# Side-chain swaps in a minibinder for an archaeal monooxygenase

The starting design is a 67-residue minibinder with two helices and an intervening strand, set against an antibiotic biosynthesis monooxygenase from Euryarchaeota.

Target: MGEDTIFSIGEWTVTPGKEKVFLEKWRDFSQWSLNHINGGRWVYVVQDRERPNKFISFGIWESAEDYAAWRHSTKFKSAFAEFGNLCDKVEYSTSTEVLHRYR

Starting design: QSAREELVRRRIRIIRYLLENPENYVVDVVDGDDEEVDEEEARERFMRAMEELLRFLEELLRALEEQ

A model of the two together, with the target as the first chain:
């Protein structure tokens, strides 16, 4: 299934002071996603120690079809809007697309 | 040269920097198993995941360059 694998990387510049809320919502959304999307293996986020509002997220999905269904779901759209409200900048992309948002 | 190739190259640089400088980051994990894992094991799993992702990206870049 390596050929159908989708990997995702997000770069998040969180509005200073909102890092905790961002992590809580990111964790909730990621757990929901892994529980409801076949082919999701893991999701990680790392936080820069020197710039604590800078995060990088990583995910790998073994089914492009299931990823696409998730990507276009109401849950994804709601979550991405919430992340956009918590961040000054978002650049999220997969092996097939790029999504970004400025505030 | 293409926008996709440049994006892939940038991601490779990000992951390599992270693998070479793991102490600059705090790892927070969402794993599908919800099993308790200590922080050192979580970091080790993350590093292996990043090495796997790096290999995927390097193969993807080679394929893009051959088109």
């Amino acid at each position: 299934m390596g050929e159908d694998t989708i990997f995702s990387i997000g770069e998040w510049t969180v509005t200073p002071g909102k890092e905790k809320v961002f992590l809580e919502k990111w964790r909730d959304f990621s757990q929901w996603s892994l529980n409801h999307i076949n082919g999701g293996r893991w999701v990680y986020v790392v936080q820069d120690r020197e710039r604590p509002n800078k995060f990088i997220s990583f995910g790998i999905w073994e089914s492009a079809e299931d990823y696409a269904a998730w990507r276009h779901s109401t849950k994804f759209k709601s979550a991405f809007a919430e992340f956009g409200n918590l961040c000054d900048k978002v650049e999220y992309s997969t092996s097939t697309e790029v999504l970004h948002r400025y505030r | 040269q293409s926008a996709r190739e440049e994006l892939v190259r940038r991601r490779i640089r990000i992951i390599r920097y992270l693998l070479e400088n793991p102490e600059n980051y705090v790892v927070d994990v969402v794993d599908g198993d919800d099993e308790e894992v200590d922080e050192e094991e979580a970091r080790e799993r993350f590093m292996r995941a990043m090495e796997e992702l790096l290999r995927f990206l390097e193969e993807l870049l080679r394929a893009l360059e051959e088109q």

The binder's strand pairs backbone to backbone with the target's Val43, Val45 and Gln47. Its helices cover a largely hydrophobic sheet face that includes the target's Phe7, Ile9, Tyr44 and Phe58, with salt bridges at the edges.

All structures and binding outcomes here are computed predictions, not measurements. Each trial alters the parent, the best design so far, which changes only when a trial improves on it.

## Trial 1: D31N

D31N is predicted to be harmless. The binder's loop residue Asp31 only grazes the target's Leu34, and Asn31 is similarly peripheral, so its charge seems to matter little.

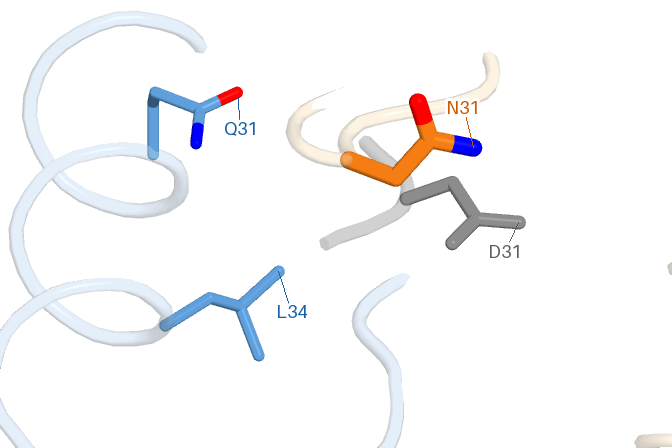
D31N near the target's Gln31 and Leu34, with the old side chain gray, the new one orange and target residues blue. In every panel, a dashed line is a polar contact in that particular model; the text goes by what most predictions agree on, which may be fewer bonds.

## Trial 2: F46L

The prediction for F46L is neutral. From the second helix, Phe46 rests on the target's Tyr44, Val46 and Phe58. Leucine gives up Val46 but reaches both rings, which apparently suffices.

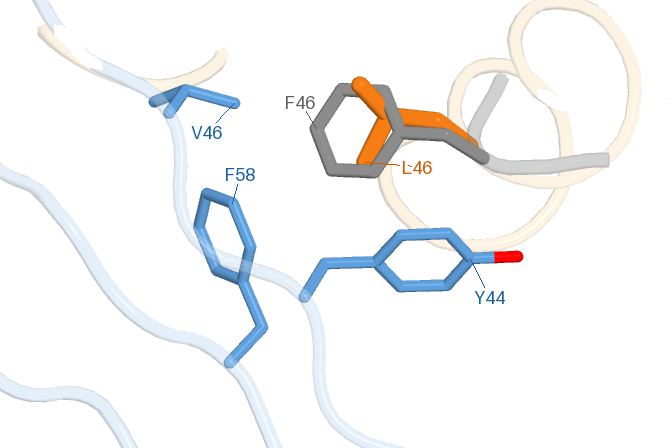
F46L with the target's Tyr44, Val46 and Phe58.

## Trial 3: V26R

V26R comes out as harmless in the prediction. Arginine keeps the strand's backbone pairing with the target's Gln47 and adds a hydrogen bond to it. It also loses valine's packing on the target's Arg49 and approaches the like-charged Arg27, perhaps cancelling the gain.

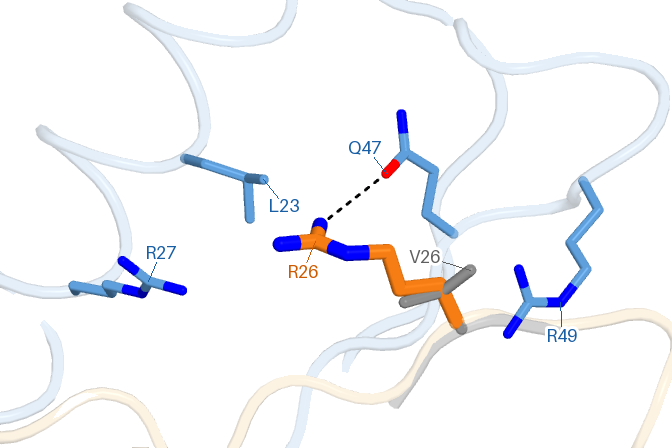
V26R with the target's Leu23, Arg27, Gln47 and Arg49.

## Trial 4: I15Y

I15Y is predicted to be harmful. Ile15, in the first helix, lies against the target's Phe58, and tyrosine reaches Ile9 as well. But the binder's Met50 comes off the target's Trp42, and Leu57 off Phe7, suggesting that the larger ring displaces the second helix.

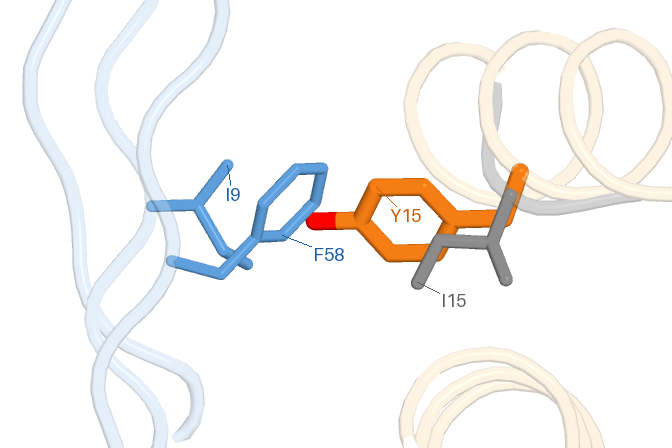
I15Y with the target's Ile9 and Phe58.

## Trial 5: V27S+R45Y

Together, these swaps are expected to be harmful. The binder's strand residue 27 loses a faint contact with the target's Tyr44, while helix residue 45 still just brushes that ring. Such small changes explain little, and neither swap can be singled out.

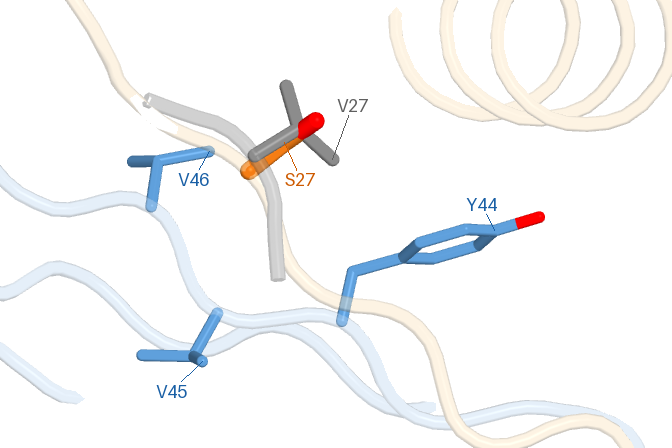
V27S with the target's Tyr44, Val45 and Val46.

## Trial 6: L7A+Y25K

The predicted effect of L7A+Y25K is harmful. In the first helix, alanine loses a marginal contact with the target's Ser93. On the strand, Tyr25 lies against the target's Val46 and Asp48, whereas lysine keeps only Val46. Losing the ring may matter, but the swaps are not separated.

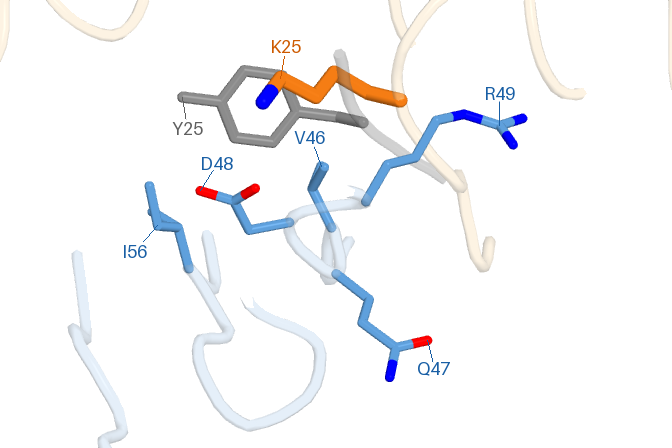
Y25K with the target's Val46, Gln47, Asp48, Arg49 and Ile56.

## Trial 7: I14K

I14K is computed to be harmless. Ile14, in the first helix, hardly meets the target's Glu11 and Ile56. Lysine leans on Ile56 but forms no salt bridge with Glu11.

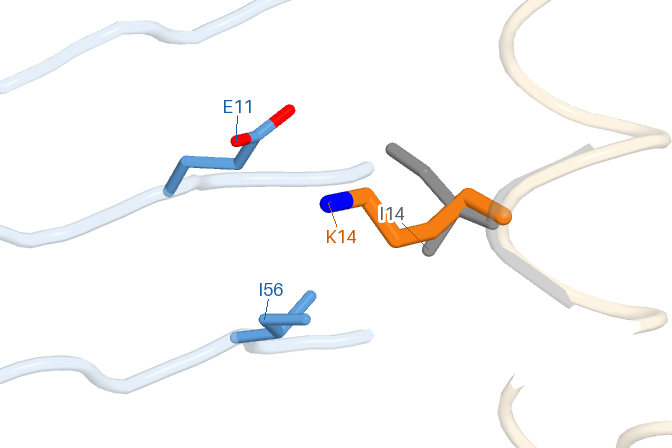
I14K with the target's Glu11 and Ile56.

## Trial 8: N24K

Predicted binding is essentially unchanged by N24K. Both versions of this binder loop residue hold the target's Arg49 through a main-chain hydrogen bond, which needs no particular side chain.

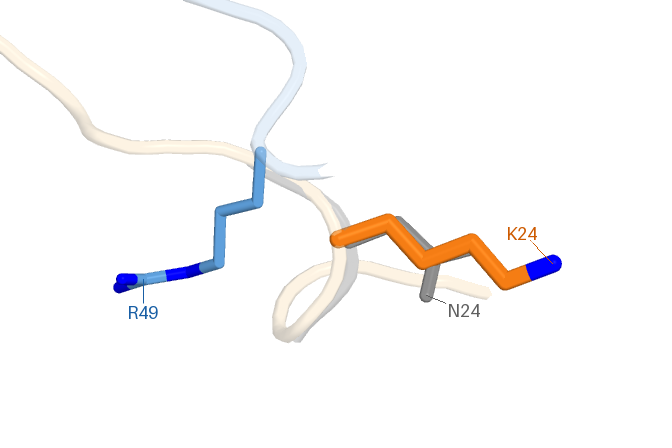
N24K beside the target's Arg49.

## Trial 9: R10V+L60P

This pair is predicted to be harmless. In the first helix, valine abandons Arg10's salt bridges to the target's Glu11 and Glu91. In the second, proline drops Leu60's contact with the target's Phe7. These contacts look dispensable in this parent, although proline generally disrupts helices.

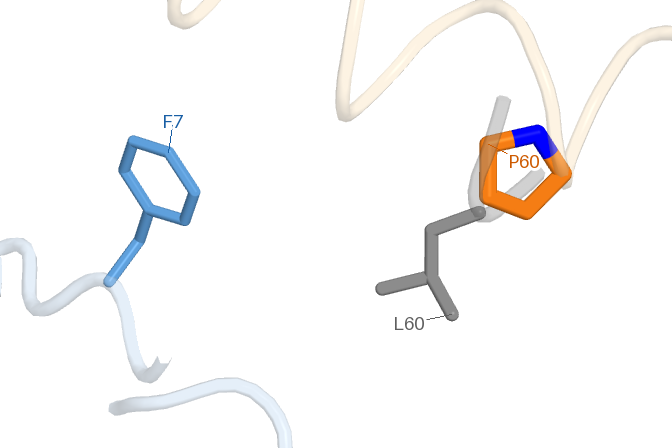
L60P beside the target's Phe7.

## Trial 10: L18Q+L60M

L18Q+L60M gives a neutral prediction. Like the helical leucines they replace, Gln18 rests on the target's Phe58 and Met60 on its Phe7. Comparable reach may be enough, even with glutamine's polar tip.

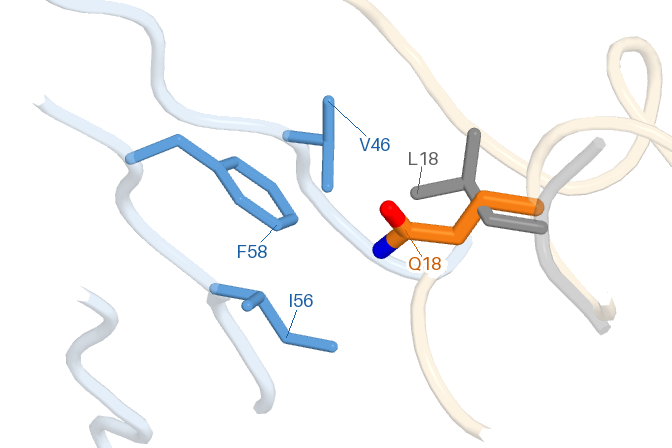
L18Q with the target's Val46, Ile56 and Phe58.

## Trial 11: A49L+M50Q

These second-helix swaps are predicted to be harmless. Both residues leave the target's Trp42, but Leu49 keeps Tyr44 and gains Phe7, while Gln50 stays on Phe58. The packing seems rearranged without net benefit.

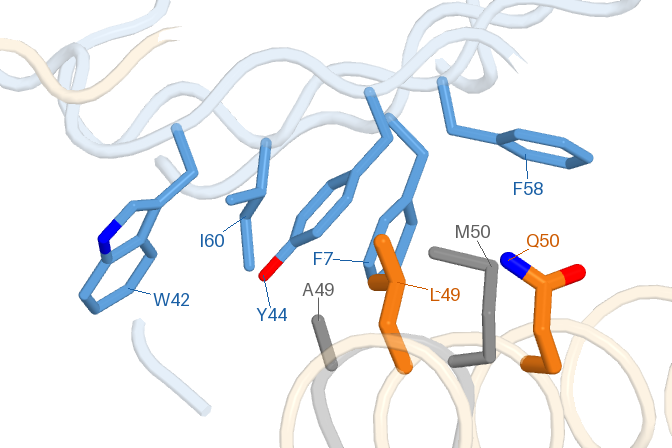
A49L+M50Q with the target's Phe7, Trp42, Tyr44, Phe58 and Ile60.

## Trial 12: G32P

G32P is predicted to be helpful and enters the parent. Gly32, in the loop after the strand, only skims the target's Leu34 and Arg41. With proline there, the backbones of binder residues 31 and 32 hydrogen-bond to the target's Gln31, and the binder's Asp28 settles against the target's Val45. Proline restricts backbone rotation, so it plausibly holds the loop in a suitable shape.

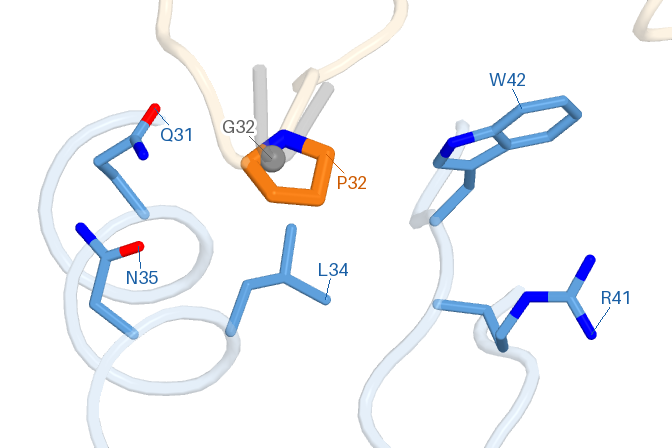
G32P with the target's Gln31, Leu34, Asn35, Arg41 and Trp42.

## Trial 13: V26R

On the Pro32 parent, V26R is predicted to be helpful, and it is kept. Arginine again hydrogen-bonds to the target's Gln47, but now retains the packing on Arg49 and avoids the close approach to Arg27. The binder's Phe56 and Leu57 also gain packing. A slightly different seating may explain why a previously neutral swap now pays off.

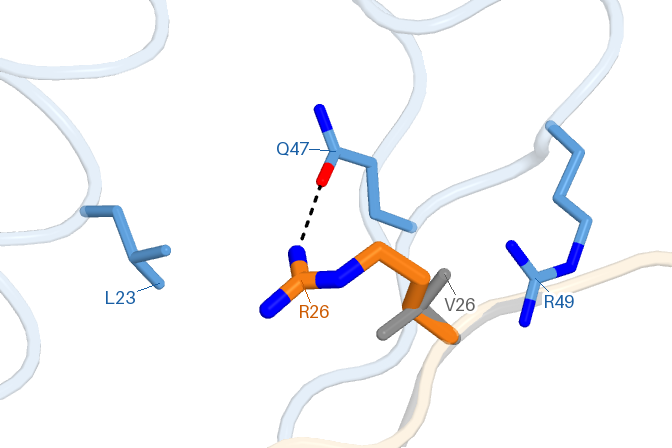
V26R with the target's Leu23, Gln47 and Arg49.

## Trial 14: R11K+N24R

This combination is expected to be harmful. In the loop, Arg24 gains salt bridges to the target's Asp48 and Glu50, though it nears the like-charged Arg51. In the first helix, Lys11 makes new contacts but loses Arg11's salt bridge to the target's Glu11 and hydrogen bonds to Ile9, Glu91 and Ser93. Lysine cannot match arginine's spread of donors, a plausible cost, though neither swap is tested alone.

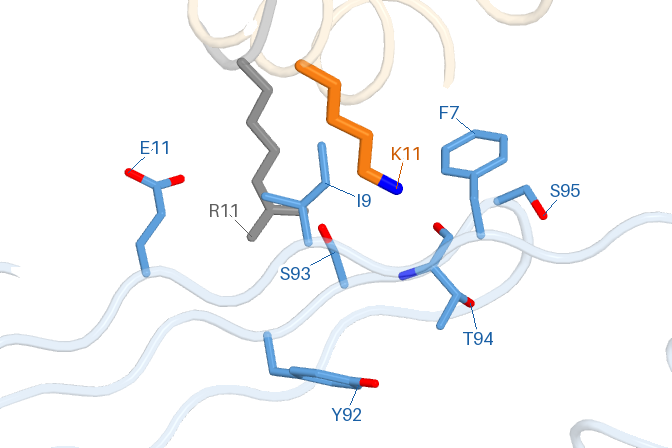
R11K with the target's Phe7, Ile9, Glu11 and Tyr92 through Ser95.

## Trial 15: D31L+R45G

D31L+R45G is predicted to be helpful, and both swaps are carried forward. Leu31 keeps the loop's backbone bond to the target's Gln31 and adds nonpolar packing on Trp42. Glycine removes Arg45's contact with the target's Tyr44, and the binder's Val27 now lies against that ring. Either the added hydrophobic contact or the freed space could be responsible.

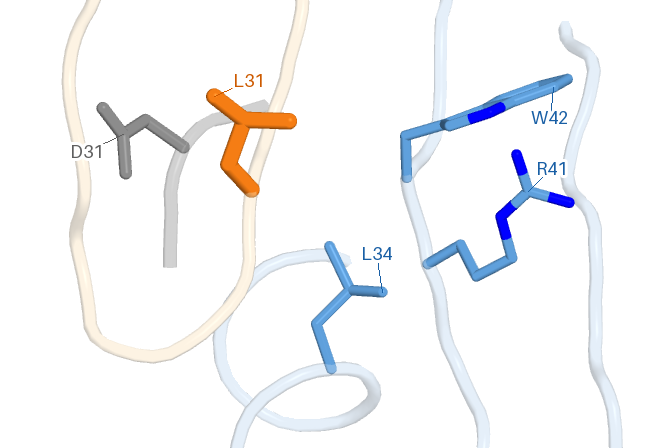
D31L with the target's Leu34, Arg41 and Trp42.

## Trial 16: E52V

E52V is harmless by prediction. Glu52, in the second helix, touches the target's Met1 and forms a salt bridge with Arg41, while valine makes no lasting contact. That ion pair apparently contributes little.

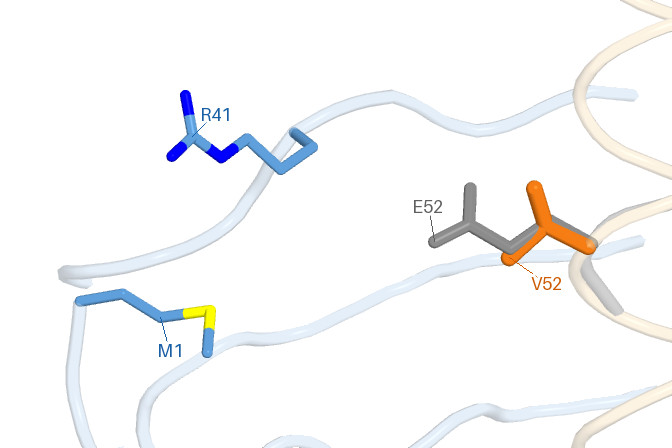
E52V with the target's Met1 and Arg41.

## Trial 17: Y25E+L31Q

The pair is predicted to be very harmful. Glu25 loses tyrosine's packing on the target's Val46, and Gln31 loses leucine's on Trp42. The binder's Asn24 also loses its backbone bond to the target's Arg49. Polar replacements at both ends of the strand probably loosen it, though their shares are unknown.

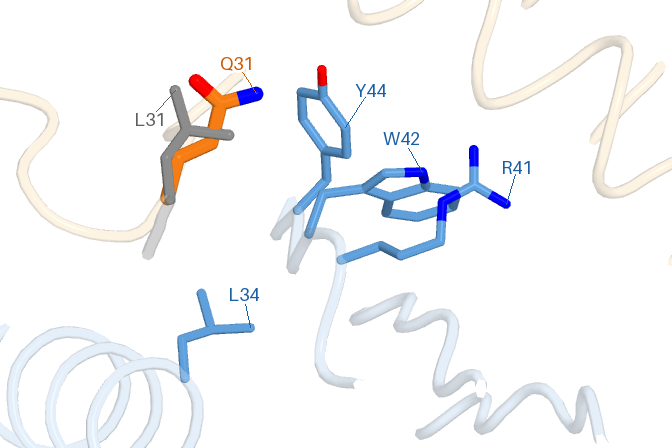
L31Q with the target's Leu34, Arg41, Trp42 and Tyr44.

## Trial 18: G45I

G45I is predicted to be strongly harmful. Isoleucine presses on the target's Tyr44, which glycine scarcely reaches. Meanwhile the binder's Val27 leaves that ring, Val29 loses its bond to the target's Arg27, and Val30 comes off the target's Trp26. A stiff, branched side chain may wedge the strand aside in a way that the earlier, flexible arginine does not.

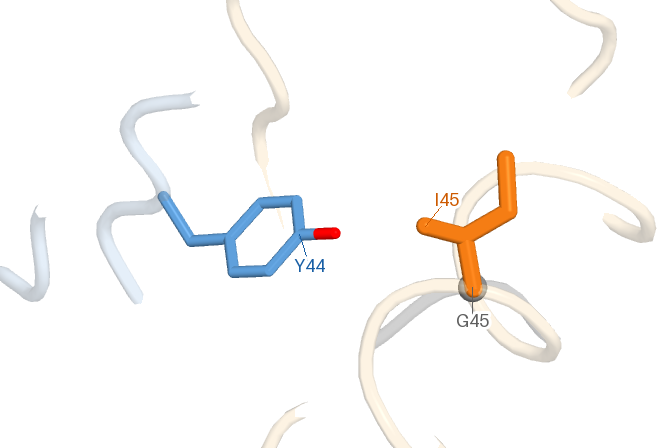
G45I beside the target's Tyr44.

## What the target wants

The best design comes from trial 15 and carries V26R+D31L+G32P+R45G. It is predicted to bind far better than the start, with a confidently modelled interface.

Final design: QSAREELVRRRIRIIRYLLENPENYRVDVVLPDDEEVDEEEAREGFMRAMEELLRFLEELLRALEEQ

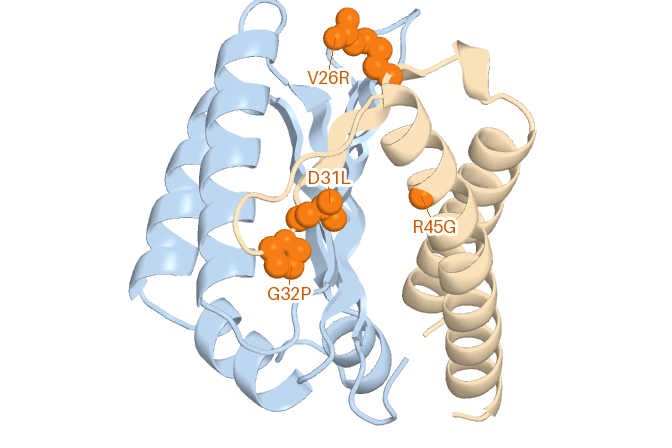
The final complex, with the target pale blue, the binder pale orange and side chains that differ from the start as orange spheres.

The predictions favor a binder strand whose residues 26, 28 and 30 pair with the target's Gln47, Val45 and Val43, followed by a loop stiffened by Pro32. With that proline present, they prefer arginine at binder position 26. They also favor nonpolar cover at the strand's ends, with Tyr25 on the target's Val46 and Leu31 on its Trp42, though that evidence comes from paired swaps.

On the helices, the favored design lays hydrophobic Ile15, Phe46, Leu53 and Leu57 over the target's Phe7, Ile9, Tyr44 and Phe58. It keeps Arg11 for the polar patch around the target's Glu11 and Ser93, and leaves room beside Tyr44 with Gly45. The salt bridges from the binder's Arg10 and Glu52 appear optional.

The predictions argue against a large ring at binder position 15, branched bulk at 45, and polar replacements at 25 and 31 together. An extra local contact seems a poor trade when it unseats the strand or a neighboring helix.